Side-chain requirements of a nanobody against a DUF2283 protein

A surface that mixes oily side chains with hydroxyl and charged groups poses a chemical problem: a binder must cover the former closely without denying the latter their hydrogen bonds. The site considered here, formed from helix, strands and loops, lies on a DUF2283 domain-containing protein from Chthonomonadetes. All structures and binding effects are computed, and none comes from experiment.

Target sequence: MPSFELRYDEDNDVLEVTFASPDERLARSFALNDHIFLYADPSFNILAGMAFYNYSSLLLVSETELTELAGLSEAQRQACLNLLLDRPASLFFDLTDPDQLIARVIAPDLEPLVLSSYP

Starting nanobody (VHH) sequence: QVQLQESGGGLVQAGGSLRLSCAASGSISGIIYMGWYRQAPGKEREFVAAIIKGGVTAYADSVKGRFTISRDNAKNTVYLQMNSLKPEDTAVYYCAVLQFSGGFYYYWGQGTQVTVSS

Here is the predicted structure of the unmutated complex.
Amino acid sequence: MPSFELRYDEDNDVLEVTFASPDERLARSFALNDHIFLYADPSFNILAGMAFYNYSSLLLVSETELTELAGLSEAQRQACLNLLLDRPASLFFDLTDPDQLIARVIAPDLEPLVLSSYP
Amino acid sequence: QVQLQESGGGLVQAGGSLRLSCAASGSISGIIYMGWYRQAPGKEREFVAAIIKGGVTAYADSVKGRFTISRDNAKNTVYLQMNSLKPEDTAVYYCAVLQFSGGFYYYWGQGTQVTVSS
């Protein structure tokens, strides 16, 4: 089972997720929008981490637009979307309308850490 | 672990008002947001309102302009002021809390009944 580390900075409202032992020499920061960042290789094959700024606010909205993906080439945009559709990204992030670059940020539904059906 | 204590429910005539309270105690660090859900007989539980640490609020469309959520951070207590109540607001109201404390934890209150008579 893949492992990951979570850090939540309550004072700044930032959730940071680091996925299993990535090769950090190859990982770069890519913005999805003003609040959501990926750490991945430039070809979007391996997701090393994610950061969510204003995380509690992101959880309150029904959708958020991934505005920075519109500026990528179609091939890179599709590679990034494919990376985001699967685990581990899908634990924190639901691509509700990938054609329109729309997603919903979620708190992960992890046994035994989630006991309710929060939308 | 967080403990929730709800109060303020009751029977009220249509057009009336009620104020619900939910006090959080115990290991209360890392609370991301507090809010209210409701469940009418034979229906699914639905979102009503939520508030986060910075004071940002969200409301279901069905209650906008009539309900106001607020938080007293010193007391870790959330309030739901319900004005202009309608019979369709009749439900059990649940306080809900999302906490991050080494992981994500969801907490629900016991529920408080609100009954609005026509």

Residues are numbered sequentially along each chain, not by an antibody scheme. Mutations are always in the nanobody, and each mutant is compared with the parent sequence, the best design up to that point. The starting design has no reliably modelled binding mode.

Ile31→Phe, in CDR1, leaves predicted binding about level. Neither version can be placed on the target with confidence, so there are no contacts to compare, and Ile31 stays.

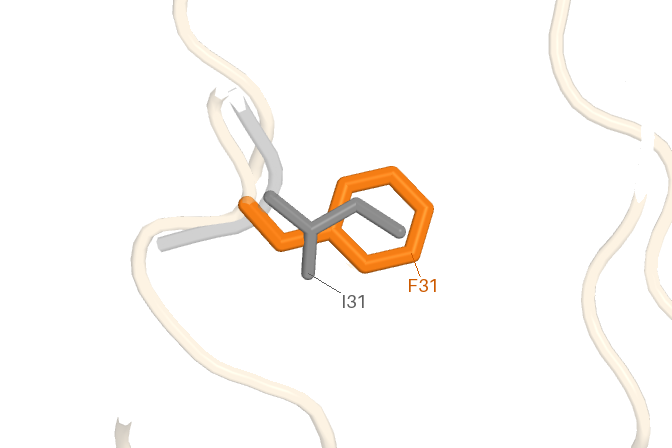
Ile31→Phe, with the old side chain in gray and the new in orange; target residues, blue in these close-ups, are too distant to appear. In every panel, a dashed line is a polar contact in that particular model; the text goes by what most predictions agree on, which may be fewer bonds.

Tyr33→Val, also in CDR1, is predicted to improve binding greatly. A defined complex emerges, with Val33 grazing the target's helical Leu59 and Leu60. Such light contact suggests that removing the bulky phenol matters more than anything valine adds. This mutant becomes the parent sequence.

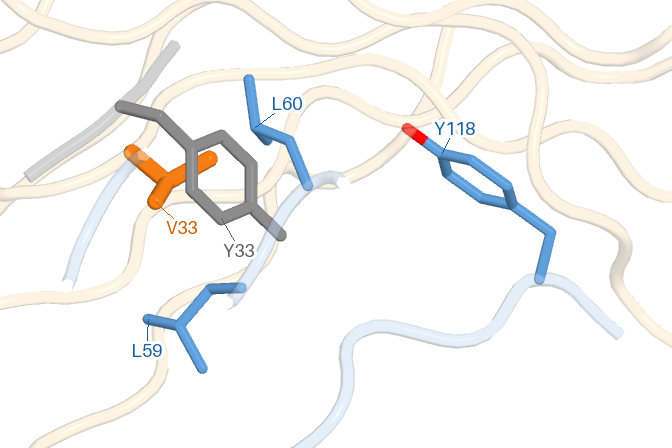
Tyr33→Val beside target Leu59, Leu60 and Tyr118.

With Ile32→Phe, predicted affinity falls sharply. Ile32 lies against target Tyr8 and Ser56, whereas the mutant has no dependable binding mode. A rigid ring may fit this space less well than an aliphatic chain.

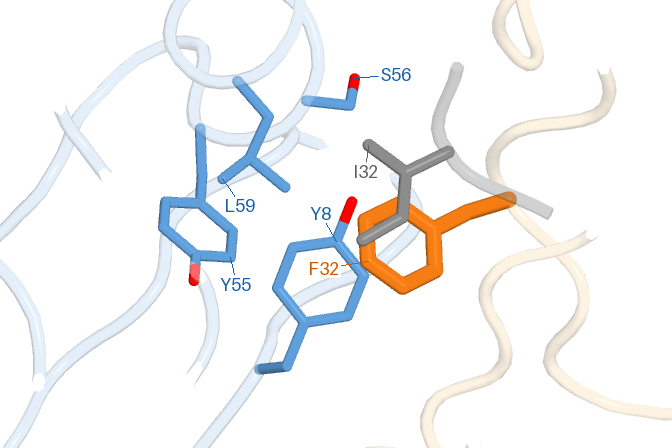
Ile32→Phe with target Tyr8, Tyr55, Ser56 and Leu59.

Ile32→Leu with Ala50→Leu makes little difference to the prediction. The nanobody shifts, Leu32 adds target Tyr55 to the contacts isoleucine made, and Leu50 in CDR2 rests on target Leu60, which alanine only brushed. The extra contact brings no net gain, and neither mutation is kept.

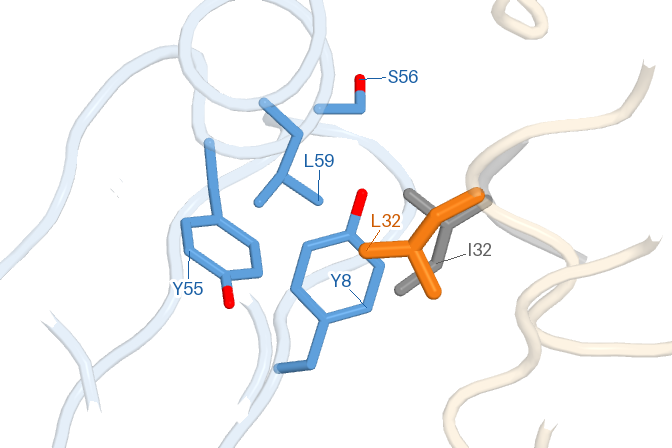
Ile32→Leu with target Tyr8, Tyr55, Ser56 and Leu59.

Val33→Thr with Tyr106→Trp is strongly disfavored by the calculation. The parent's Tyr106, in CDR3, hydrogen-bonds to the backbone of target Ala107 and Pro108, but the mutant cannot be positioned reliably. Losing that phenolic hydroxyl could be responsible, as could placing a polar threonine beside the target's leucines.

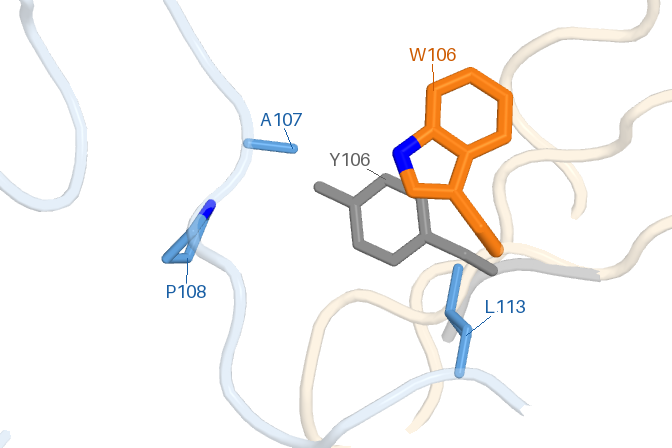
Tyr106→Trp, overlaid on the parent's pose, with target Ala107, Pro108 and Leu113.

Ile52→Tyr with Phe104→Tyr comes out far behind in the prediction. In the parent, Ile52 covers target Ser56, Ser57 and Leu60, while Phe104 sits among target Leu6, Leu15, Tyr55, Ala107 and Pro108. No convincing complex remains. Bulk at 52 or a hydroxyl in the largely nonpolar surroundings of 104 might explain this.

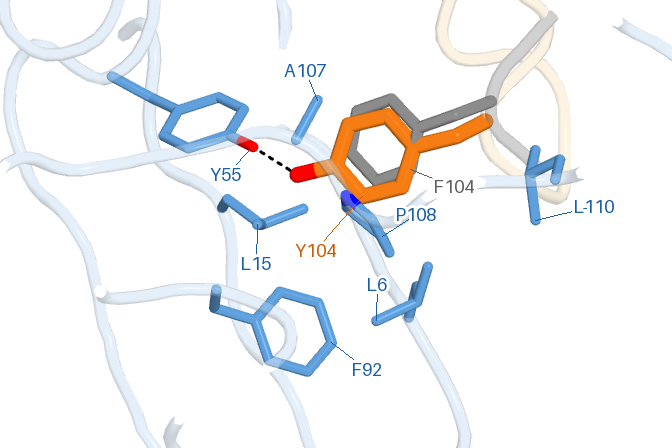
Phe104→Tyr with target Leu6, Leu15, Tyr55, Phe92, Ala107, Pro108 and Leu110.

Ile52→Leu with Tyr107→Gly is predicted to impair binding severely. The nanobody moves, yet Leu52 keeps isoleucine's three partners, and Gly107 skims target Leu113 where tyrosine had no stable contact. These contacts do not explain the loss, though glycine might loosen CDR3.

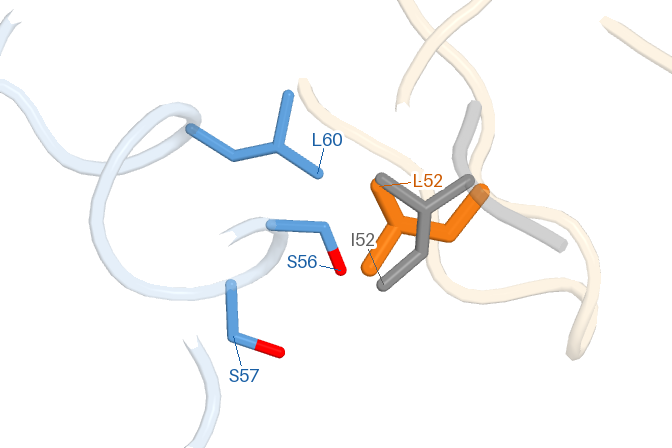
Ile52→Leu with target Ser56, Ser57 and Leu60.

Ala50→Leu with Ile52→Thr comes out ahead in the prediction. Leu50 presses on target Leu60, and the smaller Thr52 retains Ser56 and Leu60 but releases Ser57. As the nanobody resettles, Val33 also closes on Leu60, while Leu98 and Tyr106 loosen their hold on target Ala107. Better enclosure of Leu60 is a plausible cause, but Leu50 gave no gain in its earlier pairing, so neither mutation earns sole credit. Both enter the parent sequence.

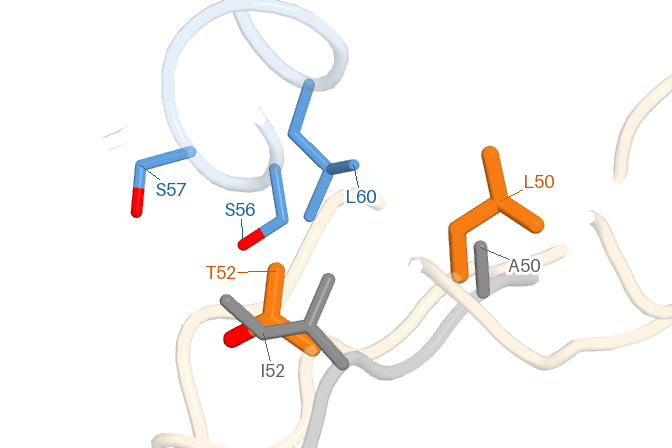
Ile52→Thr and Ala50→Leu with target Ser56, Ser57 and Leu60.

Predicted affinity falls with Val33→Glu. Glutamate keeps valine's contact with target Leu60 and also reaches Ser56, but forms no salt bridge. Bringing an unpaired charge out of water and against a leucine probably costs more than the added contact returns.

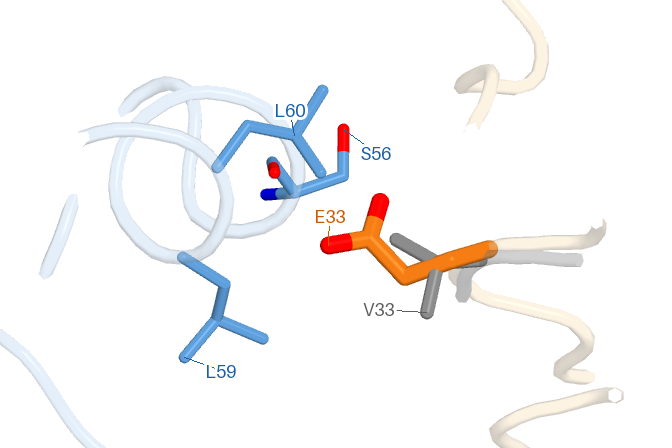
Val33→Glu with target Ser56, Leu59 and Leu60.

Phe104→Ile with Tyr106→Gly is roughly neutral in the calculation. Ile104 keeps all of phenylalanine's partners except target Ala107, and Gly106, replacing a tyrosine that now lacks a stable contact, brushes target Leu110. In the shifted complex, Leu98 gains Leu110 and Val33 trades Leu60 for Ser56. Position 104 apparently tolerates an aliphatic residue in this pairing, but the parent stands.

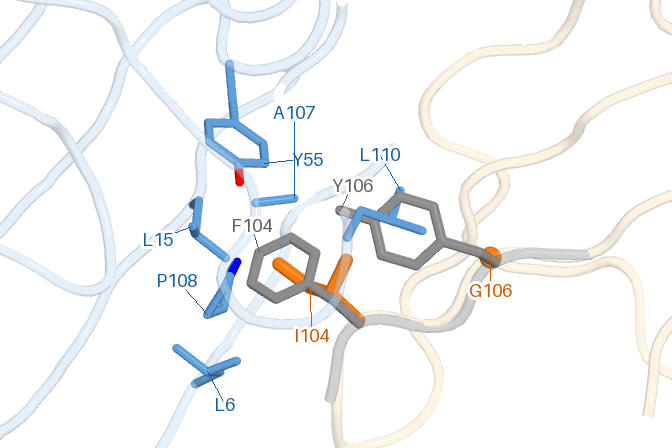
Phe104→Ile and Tyr106→Gly with target Leu6, Leu15, Tyr55, Ala107, Pro108 and Leu110.

Leu98→Ile, in CDR3, leaves predicted affinity essentially unchanged. Leucine only skirts target Leu59 and Ala107, whereas isoleucine meets Leu110 and Leu113, and Phe104 gains Leu110 too. Why this does not help is unclear from the contacts, and Leu98 is retained.

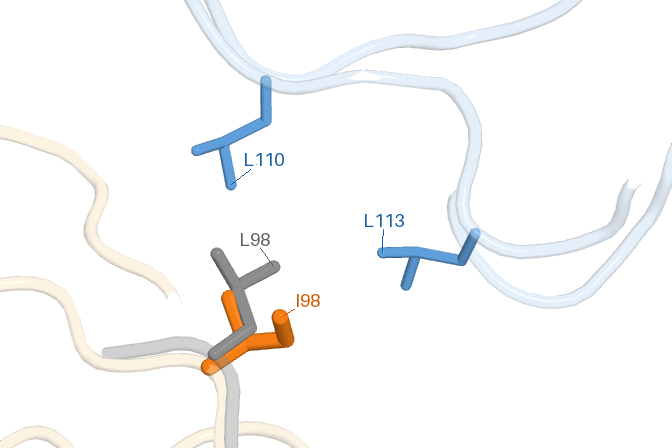
Leu98→Ile with target Leu110 and Leu113.

With Ile32→Leu and Tyr106→Leu together, predicted affinity rises substantially. Leu32 touches the same target residues as Ile32, namely Tyr8, Tyr55 and Ser56. Leu106, unlike the disengaged tyrosine, nestles against Leu110, Leu113 and Tyr118 in the target's C-terminal loop. The nanobody framework also engages, with Arg45 forming a backbone-to-backbone hydrogen bond to target Tyr118 and Glu46 meeting Ser116. The new contacts point to Leu106 helping to seat this loop, although the mutation is not tested alone. Both are carried forward.

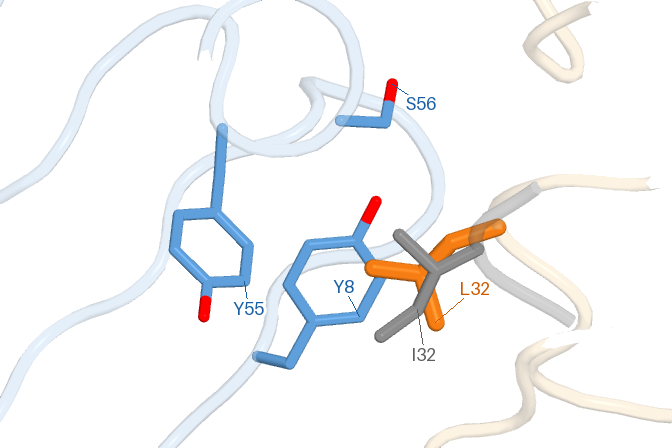
Ile32→Leu with target Tyr8, Tyr55 and Ser56.

Leu32→Val with Leu50→Lys is predicted to impair binding heavily. The shorter Val32 no longer reaches target Tyr55. Lys50 hydrogen-bonds to the backbone of target Leu59 and keeps Leu60, but loses Leu113, which Leu50 now touches in the parent. Nanobody Val56 gains Leu60, while the Arg45 and Glu46 contacts disappear. The gains apparently cannot offset reduced nonpolar contact and a looser target loop.

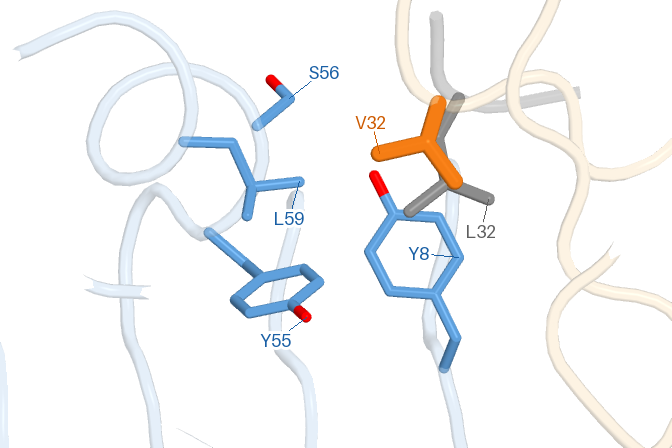
Leu32→Val with target Tyr8, Tyr55, Ser56 and Leu59.

The calculation disfavors Leu106→Glu. Of leucine's three target partners, glutamate keeps only Leu110, and Glu46 parts from target Ser116. This single change supports the inference that the loop is better served by a hydrophobic chain at 106 than by a carboxylate.

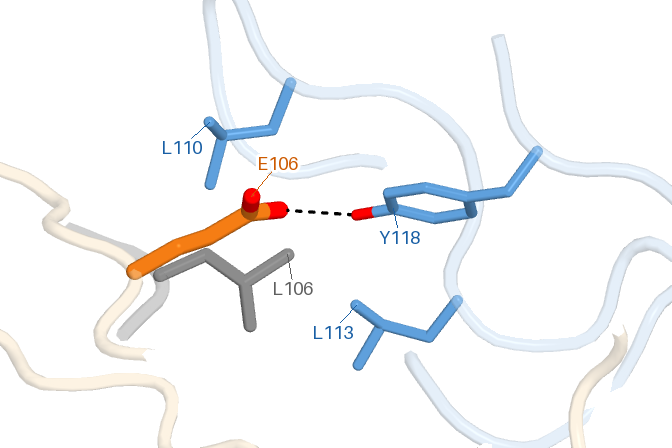
Leu106→Glu with target Leu110, Leu113 and Tyr118.

Phe104→Tyr on its own comes out behind in the prediction. Tyrosine gains a hydrogen bond to target Tyr55 but gives up the strand residues Leu6 and Leu15, and Leu106 loses target Leu110. The hydroxyl seems to find a partner at the expense of more valuable hydrophobic packing.

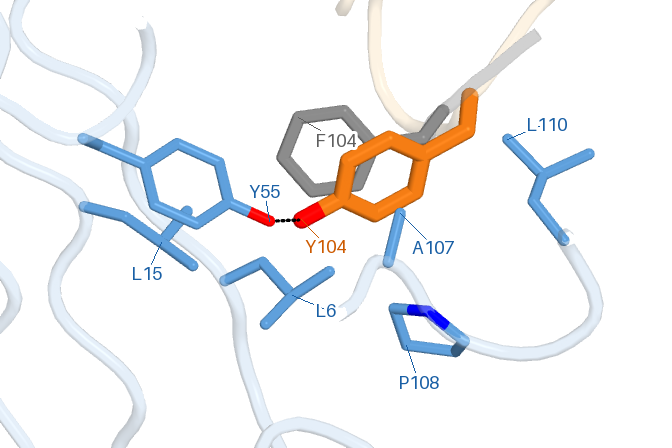
Phe104→Tyr with target Leu6, Leu15, Tyr55, Ala107, Pro108 and Leu110.

Leu32→Phe with Phe104→Tyr sends predicted affinity steeply down. Phe32 adds target Leu59 to leucine's contacts, and Tyr104 again bonds to Tyr55, this time gaining Leu110 and losing Leu15. Val33 leaves target Leu113, and framework Tyr37 and Arg45 lose their contacts with Tyr118. The drop exceeds that for Tyr104 alone, suggesting, as before, that phenylalanine is unsuitable at 32.

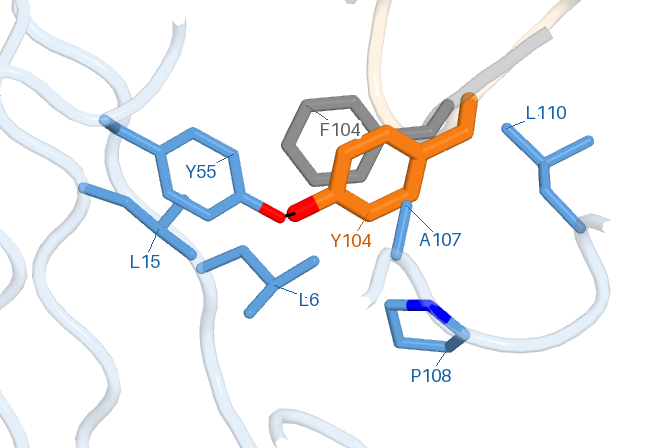
Phe104→Tyr in the double mutant, with target Leu6, Leu15, Tyr55, Ala107, Pro108 and Leu110.

Leu50→Phe with Leu98→Trp is heavily disfavored by the calculation. Phe50 keeps target Leu113 but abandons Leu60. Trp98 lies firmly against target Leu59, Ala107, Leu110 and Leu113, where leucine made only glancing contact. However, Val33 loses Leu113, and the hydrogen bonds from Tyr37 and Arg45 to the backbone of the target loop break. One or both rings may crowd that loop out of place.

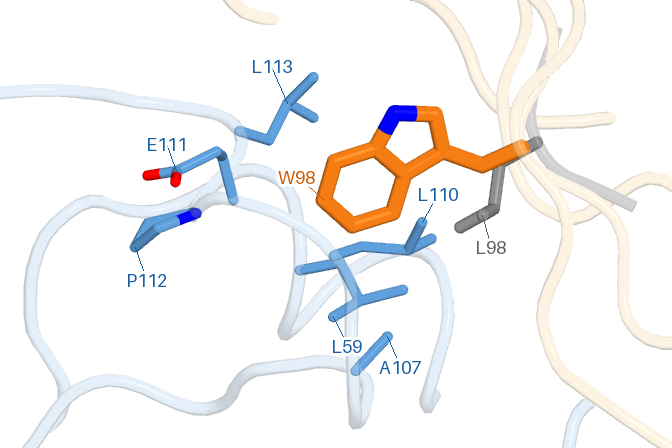
Leu98→Trp with target Leu59, Ala107, Leu110, Glu111, Pro112 and Leu113.

Val33→Tyr, restoring the starting residue, is predicted to impair binding. Valine bridges target Leu60 and Leu113, whereas tyrosine contacts Leu59 and Leu60. The nanobody shifts, and Tyr37 and Arg45 lose their grip on the target loop. Position 33 again appears to need a compact side chain.

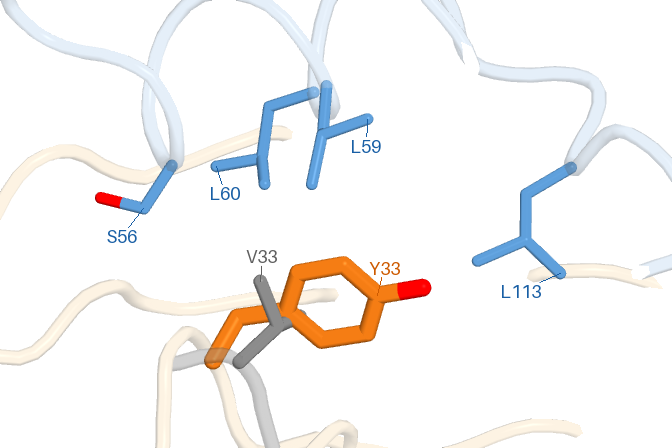
Val33→Tyr with target Ser56, Leu59, Leu60 and Leu113.

Val33→Lys with Leu50→Ala comes out far behind in the prediction. Both positions lose target Leu113; Lys33 still lies on Leu60, but Ala50 scarcely reaches it. The nanobody moves, its Val56 meets Leu60, and the same Tyr37 and Arg45 contacts vanish. Added charge and lost hydrophobic bulk may both undo the bridge between the target's helix and loop.

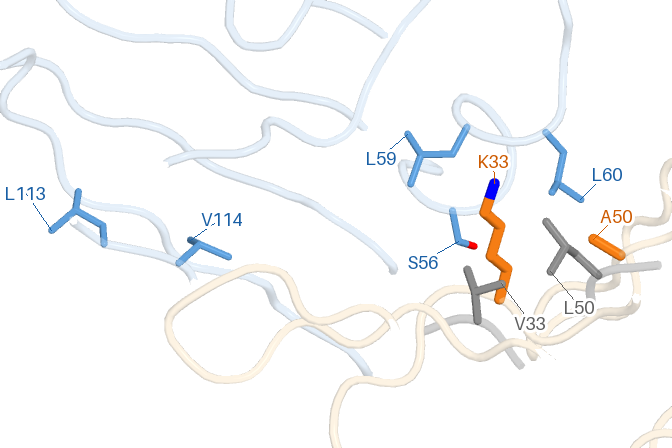
Val33→Lys and Leu50→Ala with target Ser56, Leu59, Leu60, Leu113 and Val114.

The best design overall carries Ile32→Leu, Tyr33→Val, Ala50→Leu, Ile52→Thr and Tyr106→Leu. It is predicted to bind far better than the starting nanobody, through a confidently modelled interface.

Final sequence: QVQLQESGGGLVQAGGSLRLSCAASGSISGILVMGWYRQAPGKEREFVALITKGGVTAYADSVKGRFTISRDNAKNTVYLQMNSLKPEDTAVYYCAVLQFSGGFYLYWGQGTQVTVSS

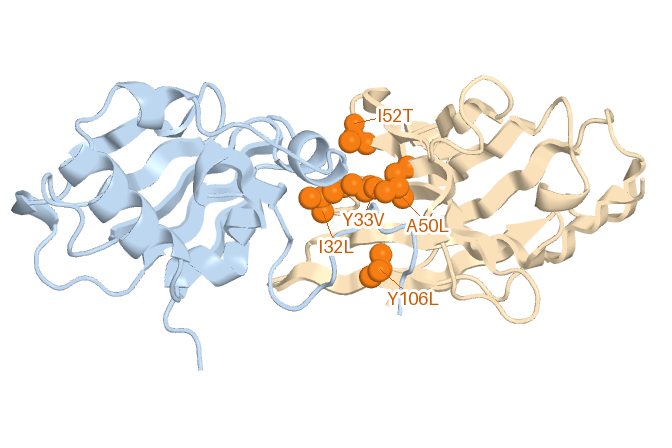
The final complex, with the target in pale blue, the nanobody in pale orange and side chains that differ from the start as orange spheres.

For this target, the predictions favor small to medium hydrophobic side chains at the center of the interface. Nanobody Val33 and Leu50 span target Leu60 and Leu113, with a modest threonine alongside at 52. Leu32 fits against target Tyr8 and Tyr55, Leu106 holds the C-terminal loop, and 104 suits a nonpolar residue such as phenylalanine, reaching target Leu6 and Leu15. Modelled polar contacts complete the interface: framework Tyr37, Arg45 and Phe47 hydrogen-bond to the backbone of target Leu113, Tyr118 and Leu115, respectively, and Lys53 forms a salt bridge with target Glu10, although these positions are untested.

The predictions argue against aromatic bulk at 32 and 33, charge at 33 and 106, and a hydroxyl at 104. Lysine at 50 and large rings at 50 or 98 are suspect, but appear only in double mutants. An added contact or hydrogen bond is not favored when it comes at the cost of the framework's hold on the target's C-terminal loop.